Interviewer: A tryptophan sits between a leucine and a proline in a loop of our target, uroporphyrin-III C-methyltransferase from the Terrabacteria group.

The target sequence is: MTTIKLARIYTQVGDQGGYRILVDRLWPRGISKANAHLDWWCKEVAPSPDLRKWFNHTAEKYPGFVARYQAELAANPAYQELKARVQAQLSVQDVILLFGAKDERHNQAVVLKACLVRDLGLPTSTTAG

The starting 63-residue minibinder is: PSIDEIIQMKIYALHGLVYYLKDLKDQAKADGDEEAFARLSDMYFDSLEMYIAEVDRYDARQQ

A model of the two together, with the target as the first chain:
């Protein structure tokens, strides 16, 4: 059974299997495109520059970030493209949403996974362990 | 150099600047220097906006 996984690009080196999507606007430091093993750099789905500046990786702002980012995604054609491709890939393999942020709990990839699970009607595995 | 080559050179330069300013911003926060953190954050986000604009400009020209 395939699933959507989150992974920090710096801690998952090499080809770990699955369909690998980078969801950052900024290319990760020190990683060549050859070494990233990306299937897709979906930078257009990343939070807007204004939202990113307002959030500035401030954990206390995360609930507001979630709400504003969900609103951006609802109006973003890149999210519709992401959703369609993720749905297609889940028929044959896991999908890995890759991000660079050190805070693995308060980032945009967490929001993206939650939106995709909701919008694609996927089984919820809410206990991360 | 072609226009595309100039844009690529600018992207490479901005990429380095963005990460340099991010490192300085993160260090200022770790040091508790709120004034430096605020100033470096502004510089970081300005450089990031410039980087994004140049990447978008390059991608649009490849259509």
């Amino acid at each position: 059974m395939t699933t959507i996984k989150l992974a920090r690009i710096y801690t998952q080196v090499g080809d770990q299997g699955g369909y690998r999507i980078l969801v950052d606007r900024l290319w990760p430091r020190g990683i060549s495109k050859a070494n990233a093993h990306l299937d897709w750099w979906c930078k257009e789905v990343a939070p807007s520059p204004d939202l990113r500046k307002w959030f500035n990786h401030t954990a206390e702002k995360y609930p507001g970030f979630v709400a504003r980012y969900q609103a951006e995604l609802a109006a973003n054609p890149a999210y519709q493209e992401l959703k369609a491709r993720v749905q297609a890939q889940l028929s044959v393999q896991d999908v890995i949403l890759l991000f660079g942020a050190k805070d693995e709990r308060h980032n945009q990839a967490v929001v993206l996974k939650a939106c995709l699970v909701r919008d694609l009607g996927l089984p919820t595995s809410t206990t991360a362990g | 150099p072609s226009i595309d080559e100039i844009i690529q050179m600018k992207i490479y330069a901005l990429h380095g600047l963005v990460y340099y300013l991010k490192d300085l911003k993160d260090q200022a926060k770790a040091d508790g220097d709120e004034e430096a953190f605020a100033r470096l954050s502004d510089m970081y986000f300005d450089s990031l906006e410039m980087y994004i604009a140049e990447v978008d400009r390059y991608d649009a020209r490849q259509q």

How do they meet?

Designer: Binder helix 1 lies against that loop, around target W27, while helix 2 reaches target R25, K43, R52 and K53. All structures and outcomes here are computed, with no experimental confirmation.

Interviewer: Binder Y19 touches target L26 and R29 and hydrogen-bonds to the loop's backbone. Is predicted binding better after Y19→H?

Designer: Better, yes, so it stays. Histidine keeps the backbone bond to target W27, though not to R29, and binder H15 and Y51 gain contacts with W27. The smaller ring may let its neighbours settle closer.

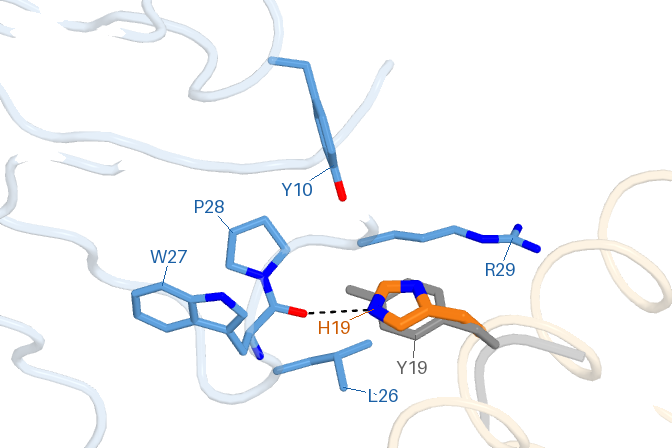
Y19→H, with the old side chain gray, the new one orange, and target residues, including L26, W27 and R29, blue. Each close-up shows one of several predicted models, with close polar atoms joined by dashes; the discussion ignores those that don't recur across predictions.

Interviewer: Binder D42 grazes target K53. How does D42→E compare with the best design so far?

Designer: It falls short in predicted affinity. The longer glutamate finds no lasting partner.

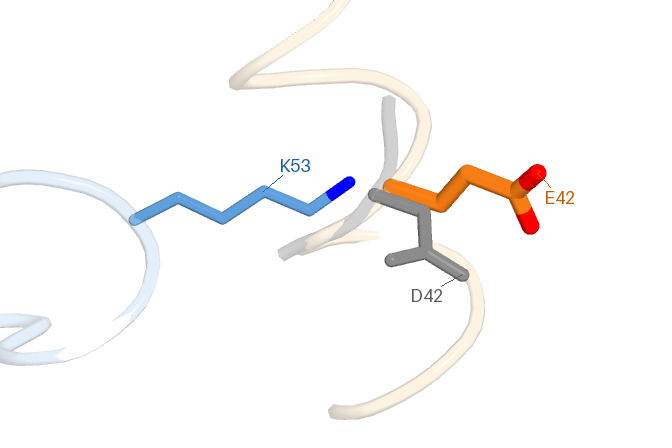
D42→E beside target K53.

Interviewer: Binder D23 and D56 form salt bridges with target R29 and R25, respectively. Does D23→E/D56→N make the binder stickier?

Designer: No, far less sticky in the prediction, with no reliable placement. Disturbing either bridge could be responsible.

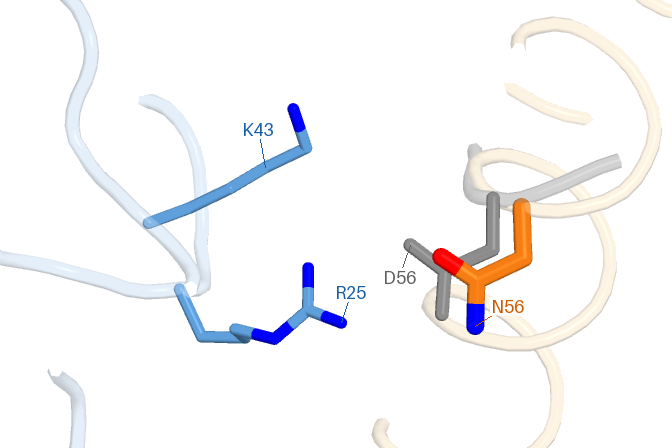
D56→N on the earlier pose, near target R25 and K43.

Interviewer: Binder V18 rests on target L26, while binder E54 has no stable contact. Is binding better after V18→T/E54→Q?

Designer: Yes, it's predicted to be better, and both carry forward. Threonine, similar in shape to valine, still meets L26, and binder H19 gains contact with target P28 and a backbone bond to R29. Neither mutation can be credited alone.

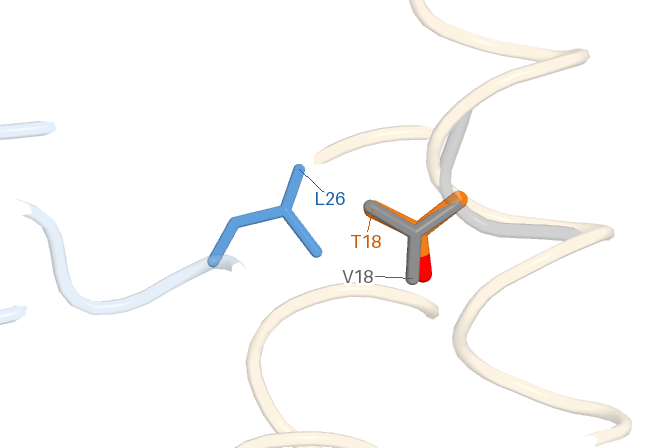
V18→T beside target L26.

Interviewer: Binder Y44 brushes target L26, and binder F45 lies against target R52, K53 and N56. How does Y44→H/F45→W compare?

Designer: Its predicted affinity falls far short, and no convincing pose emerges. Tryptophan may be too bulky there, though the histidine could also matter.

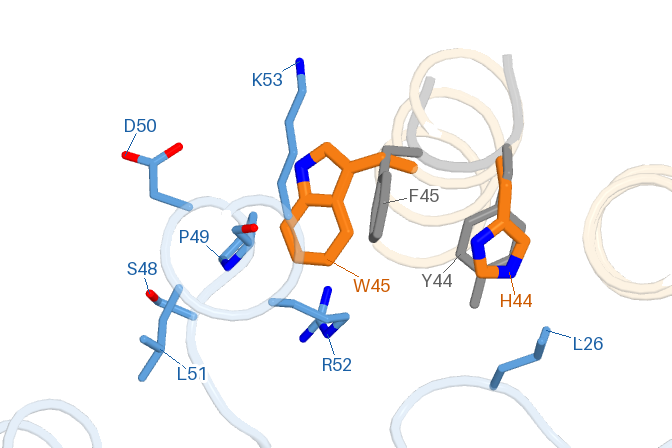
Y44→H/F45→W on the earlier pose, near target L26, R52 and K53.

Interviewer: F45→Q/V55→Y replaces that same phenylalanine and a valine touching target K43. Is it stickier?

Designer: No, it's modelled as far less sticky, its position uncertain. Polar glutamine may replace the ring's packing poorly, but this design doesn't separate the mutations.

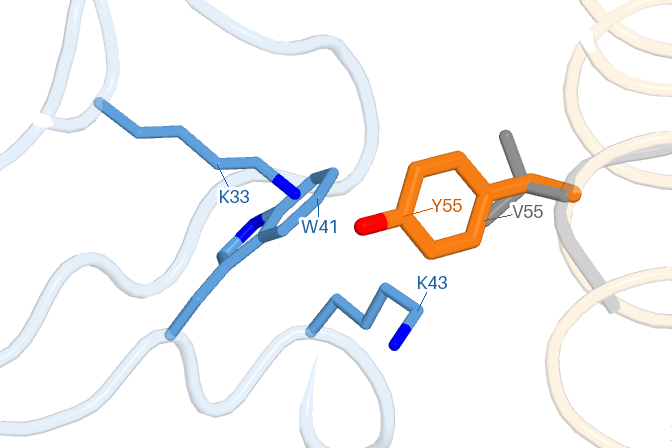
V55→Y on the earlier pose, near target K33, W41 and K43.

Interviewer: Is binding better after D56→N alone, at the bridge to target R25?

Designer: No, it's predicted to be far worse, without a dependable pose. Asparagine is about aspartate's size but neutral, which suggests the charge matters.

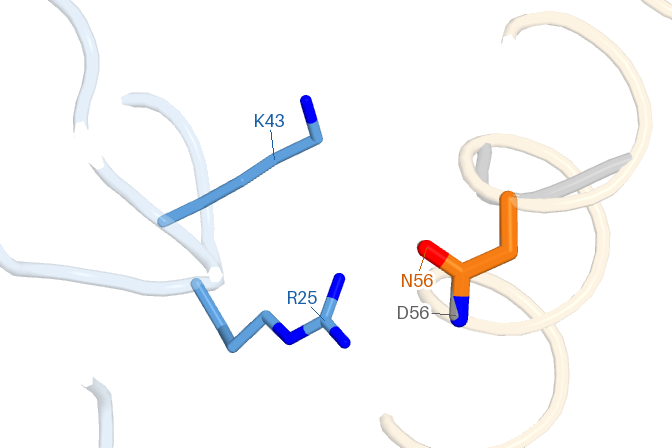
D56→N alone on the earlier pose, near target R25 and K43.

Interviewer: Binder K22 has no regular partner, and binder D42 skims target K53. How does K22→M/D42→E compare?

Designer: It outperforms the best design so far in predicted affinity, so both are kept. Binder M22 lightly touches target L26, while E42 holds no contact. Since D42→E hurt earlier, a nonpolar methionine near the leucine plausibly helps, but so faint a contact explains little.

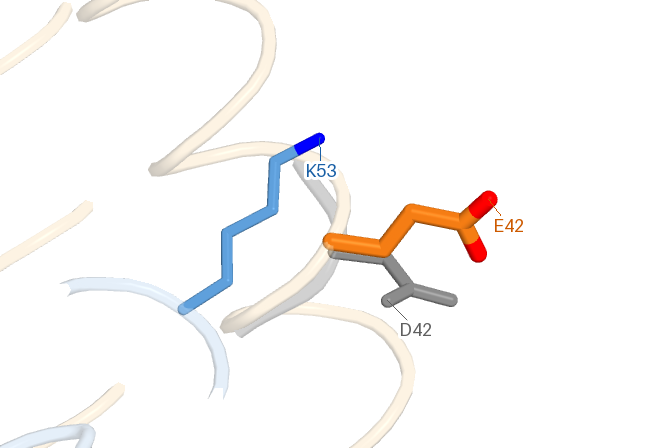
D42→E beside target K53.

Interviewer: Binder L48 sits against target L26, and binder E49 just reaches target P49. Does L48→P/E49→L make it stickier?

Designer: No, far less sticky by prediction, with no settled placement. Proline probably disrupts helix 2 as well as removing leucine's packing.

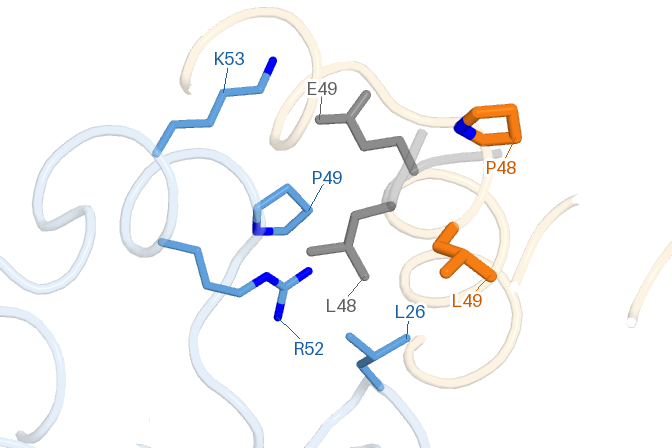
L48→P/E49→L on the earlier pose, near target L26, P49 and R52.

Interviewer: Is binding better after L48→N, at that same contact with target L26?

Designer: No, computed binding is far worse, and the pose is unclear. This happens without proline, so the hydrophobic contact itself seems important.

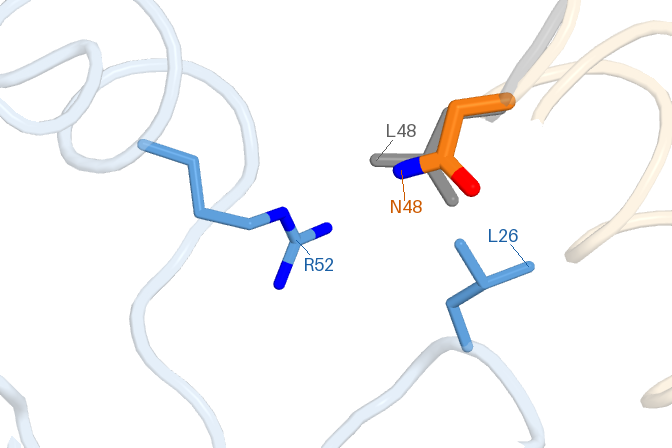
L48→N on the earlier pose, near target L26 and R52.

Interviewer: On helix 1, D23 and D26 pair with target R29 and K102. How does D23→W/D26→W compare?

Designer: It falls far short in predicted affinity and has no credible pose. Bulky neutral rings can't make those salt bridges, which likely explains it.

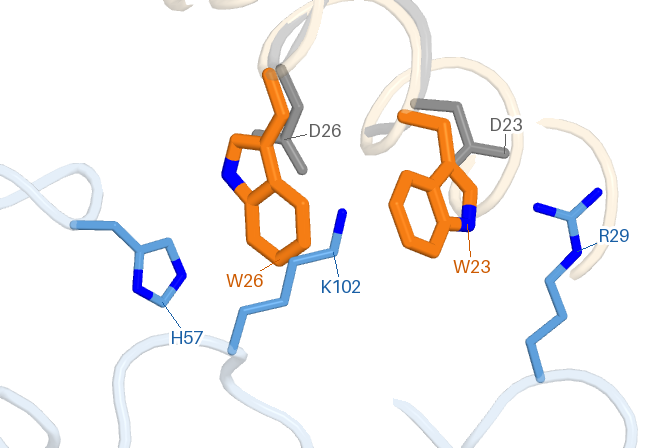
D23→W/D26→W on the earlier pose, near target R29, H57 and K102.

Interviewer: E49→R/D56→S changes the light touch on target P49 and the bridge to target R25. Is it stickier?

Designer: No, it's expected to be far less sticky, with placement unresolved. The bridging charge is gone again, and arginine may also be repelled by this basic surface.

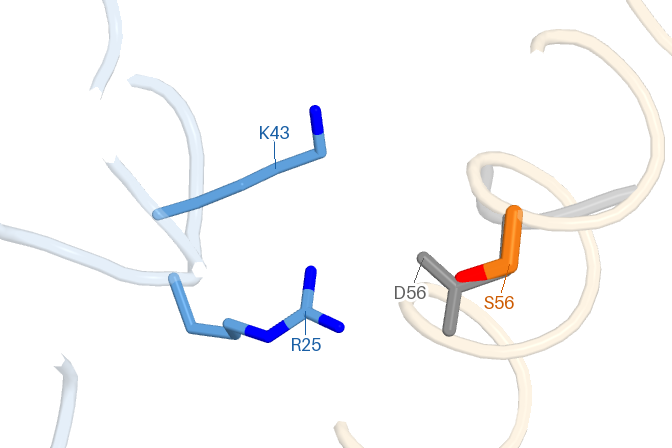
D56→S on the earlier pose, near target R25 and K43.

Interviewer: Binder I52 leans on target R25. Is binding better after I52→V?

Designer: Not better; it's about unchanged in the prediction, so isoleucine stays. Valine still meets R25, and binder L48 gains contact with target R52. The extra carbon seems dispensable.

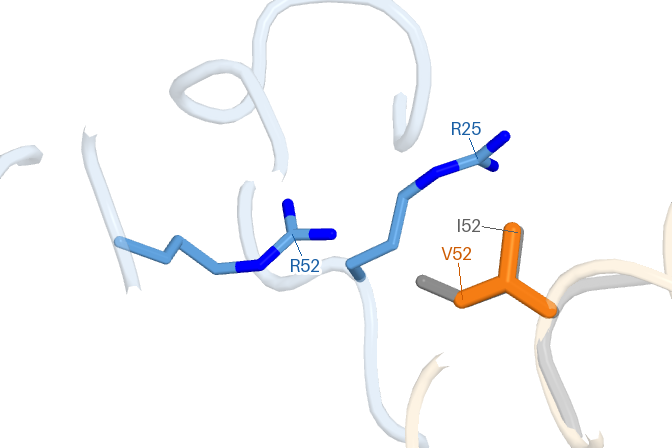
I52→V beside target R25 and R52.

Interviewer: How does F45→M compare, replacing the ring against target R52, K53 and N56?

Designer: It falls short in modelled affinity. Methionine keeps R52 and N56 but loses K53, and binder K25 loses its hydrogen bond to target N56. A flat ring probably covers these long side chains better.

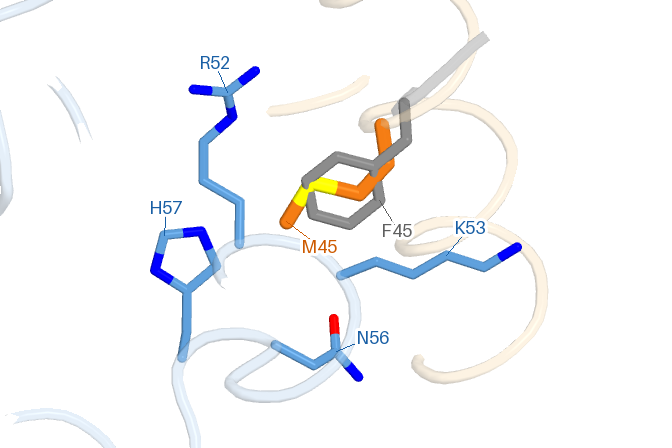
F45→M beside target R52, K53 and N56.

Interviewer: Binder I6 has no persistent contact, while binder S41 hydrogen-bonds to target N56. Does I6→E/S41→R make it stickier?

Designer: No, far less sticky as modelled. The binder sits differently, with R41 grazing target H37 and D39, and E6 unengaged. Arginine may not fit where serine does, or glutamate may unsettle the binder's fold.

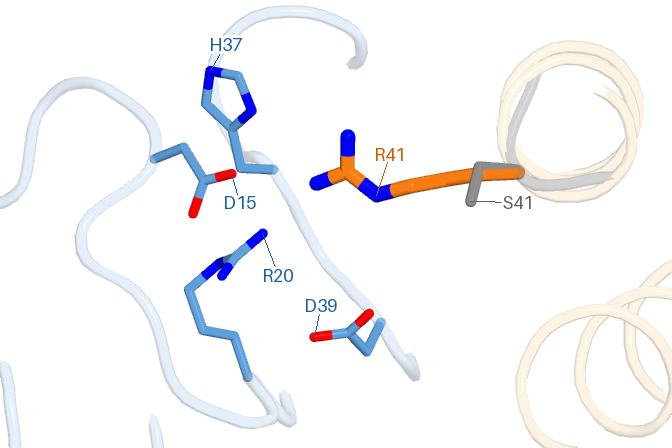
S41→R near target H37 and D39, with the old binder laid onto the new pose.

Interviewer: Binder D56 bridges to target R25 but also lies near the like-charged target E44. Is binding better after D56→Y?

Designer: No, it's predicted to be far worse, with no trustworthy pose. Losing the bridge apparently outweighs any relief from repulsion.

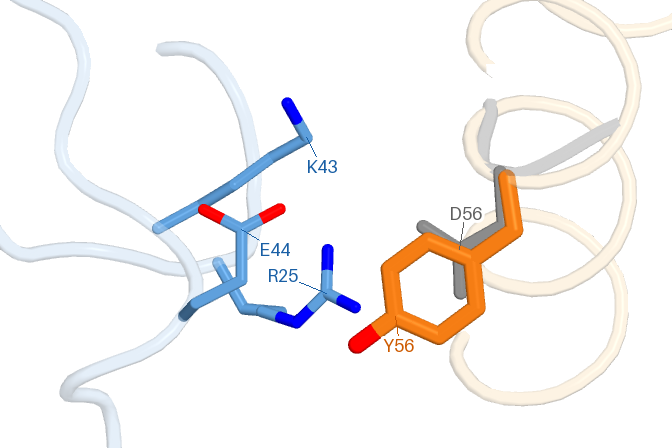
D56→Y on the earlier pose, near target R25, K43 and E44.

Interviewer: Binder I52 and V55 contact target R25 and K43, respectively. How does I52→E/V55→Y compare?

Designer: It closely matches the best design so far in predicted affinity and isn't kept. Binder E52 still touches target R25 and forms salt bridges with it and R52. Binder Y55 trades target K43 for packing against W41 and a hydrogen bond to K33. The cost of stripping water from polar groups may offset these gains.

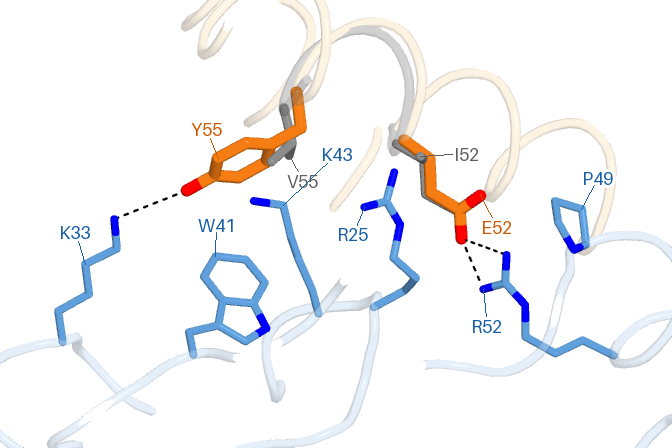
I52→E/V55→Y among target R25, K33, W41, K43 and R52.

Interviewer: Which design is best overall?

Designer: The one carrying V18→T/Y19→H/K22→M/D42→E/E54→Q, which has a confidently modelled interface and is predicted to bind far better than the start.

Its sequence is: PSIDEIIQMKIYALHGLTHYLMDLKDQAKADGDEEAFARLSEMYFDSLEMYIAQVDRYDARQQ

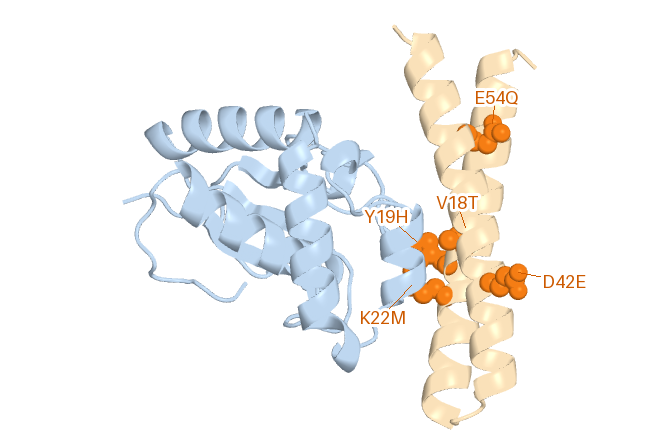
The final complex, with the target pale blue, the binder pale orange and the mutated side chains as orange spheres.

Interviewer: What does this target want from a binder?

Designer: The predictions favor acids facing its basic residues: binder D23, D26, D56 and D59 pair with target R29, K102, R25 and K43, respectively. The evidence is clearest for D56, the only one mutated alone.

They also favor a hydrophobic leucine at binder position 48 against target L26, and phenylalanine at 45 across target R52, K53 and N56. Binder H15, H19 and Y51 hydrogen-bond to the backbone of target W27, with histidine preferred to tyrosine at 19. Binder positions 52 and 55 look more tolerant, though extra contacts there bring no clear predicted gain.

In the binder, the predictions argue against neutralizing D56, putting a polar residue or proline at 48, or replacing F45. Less certainly, because those mutations come in pairs, they discourage bulky side chains at 23, 26 and 41.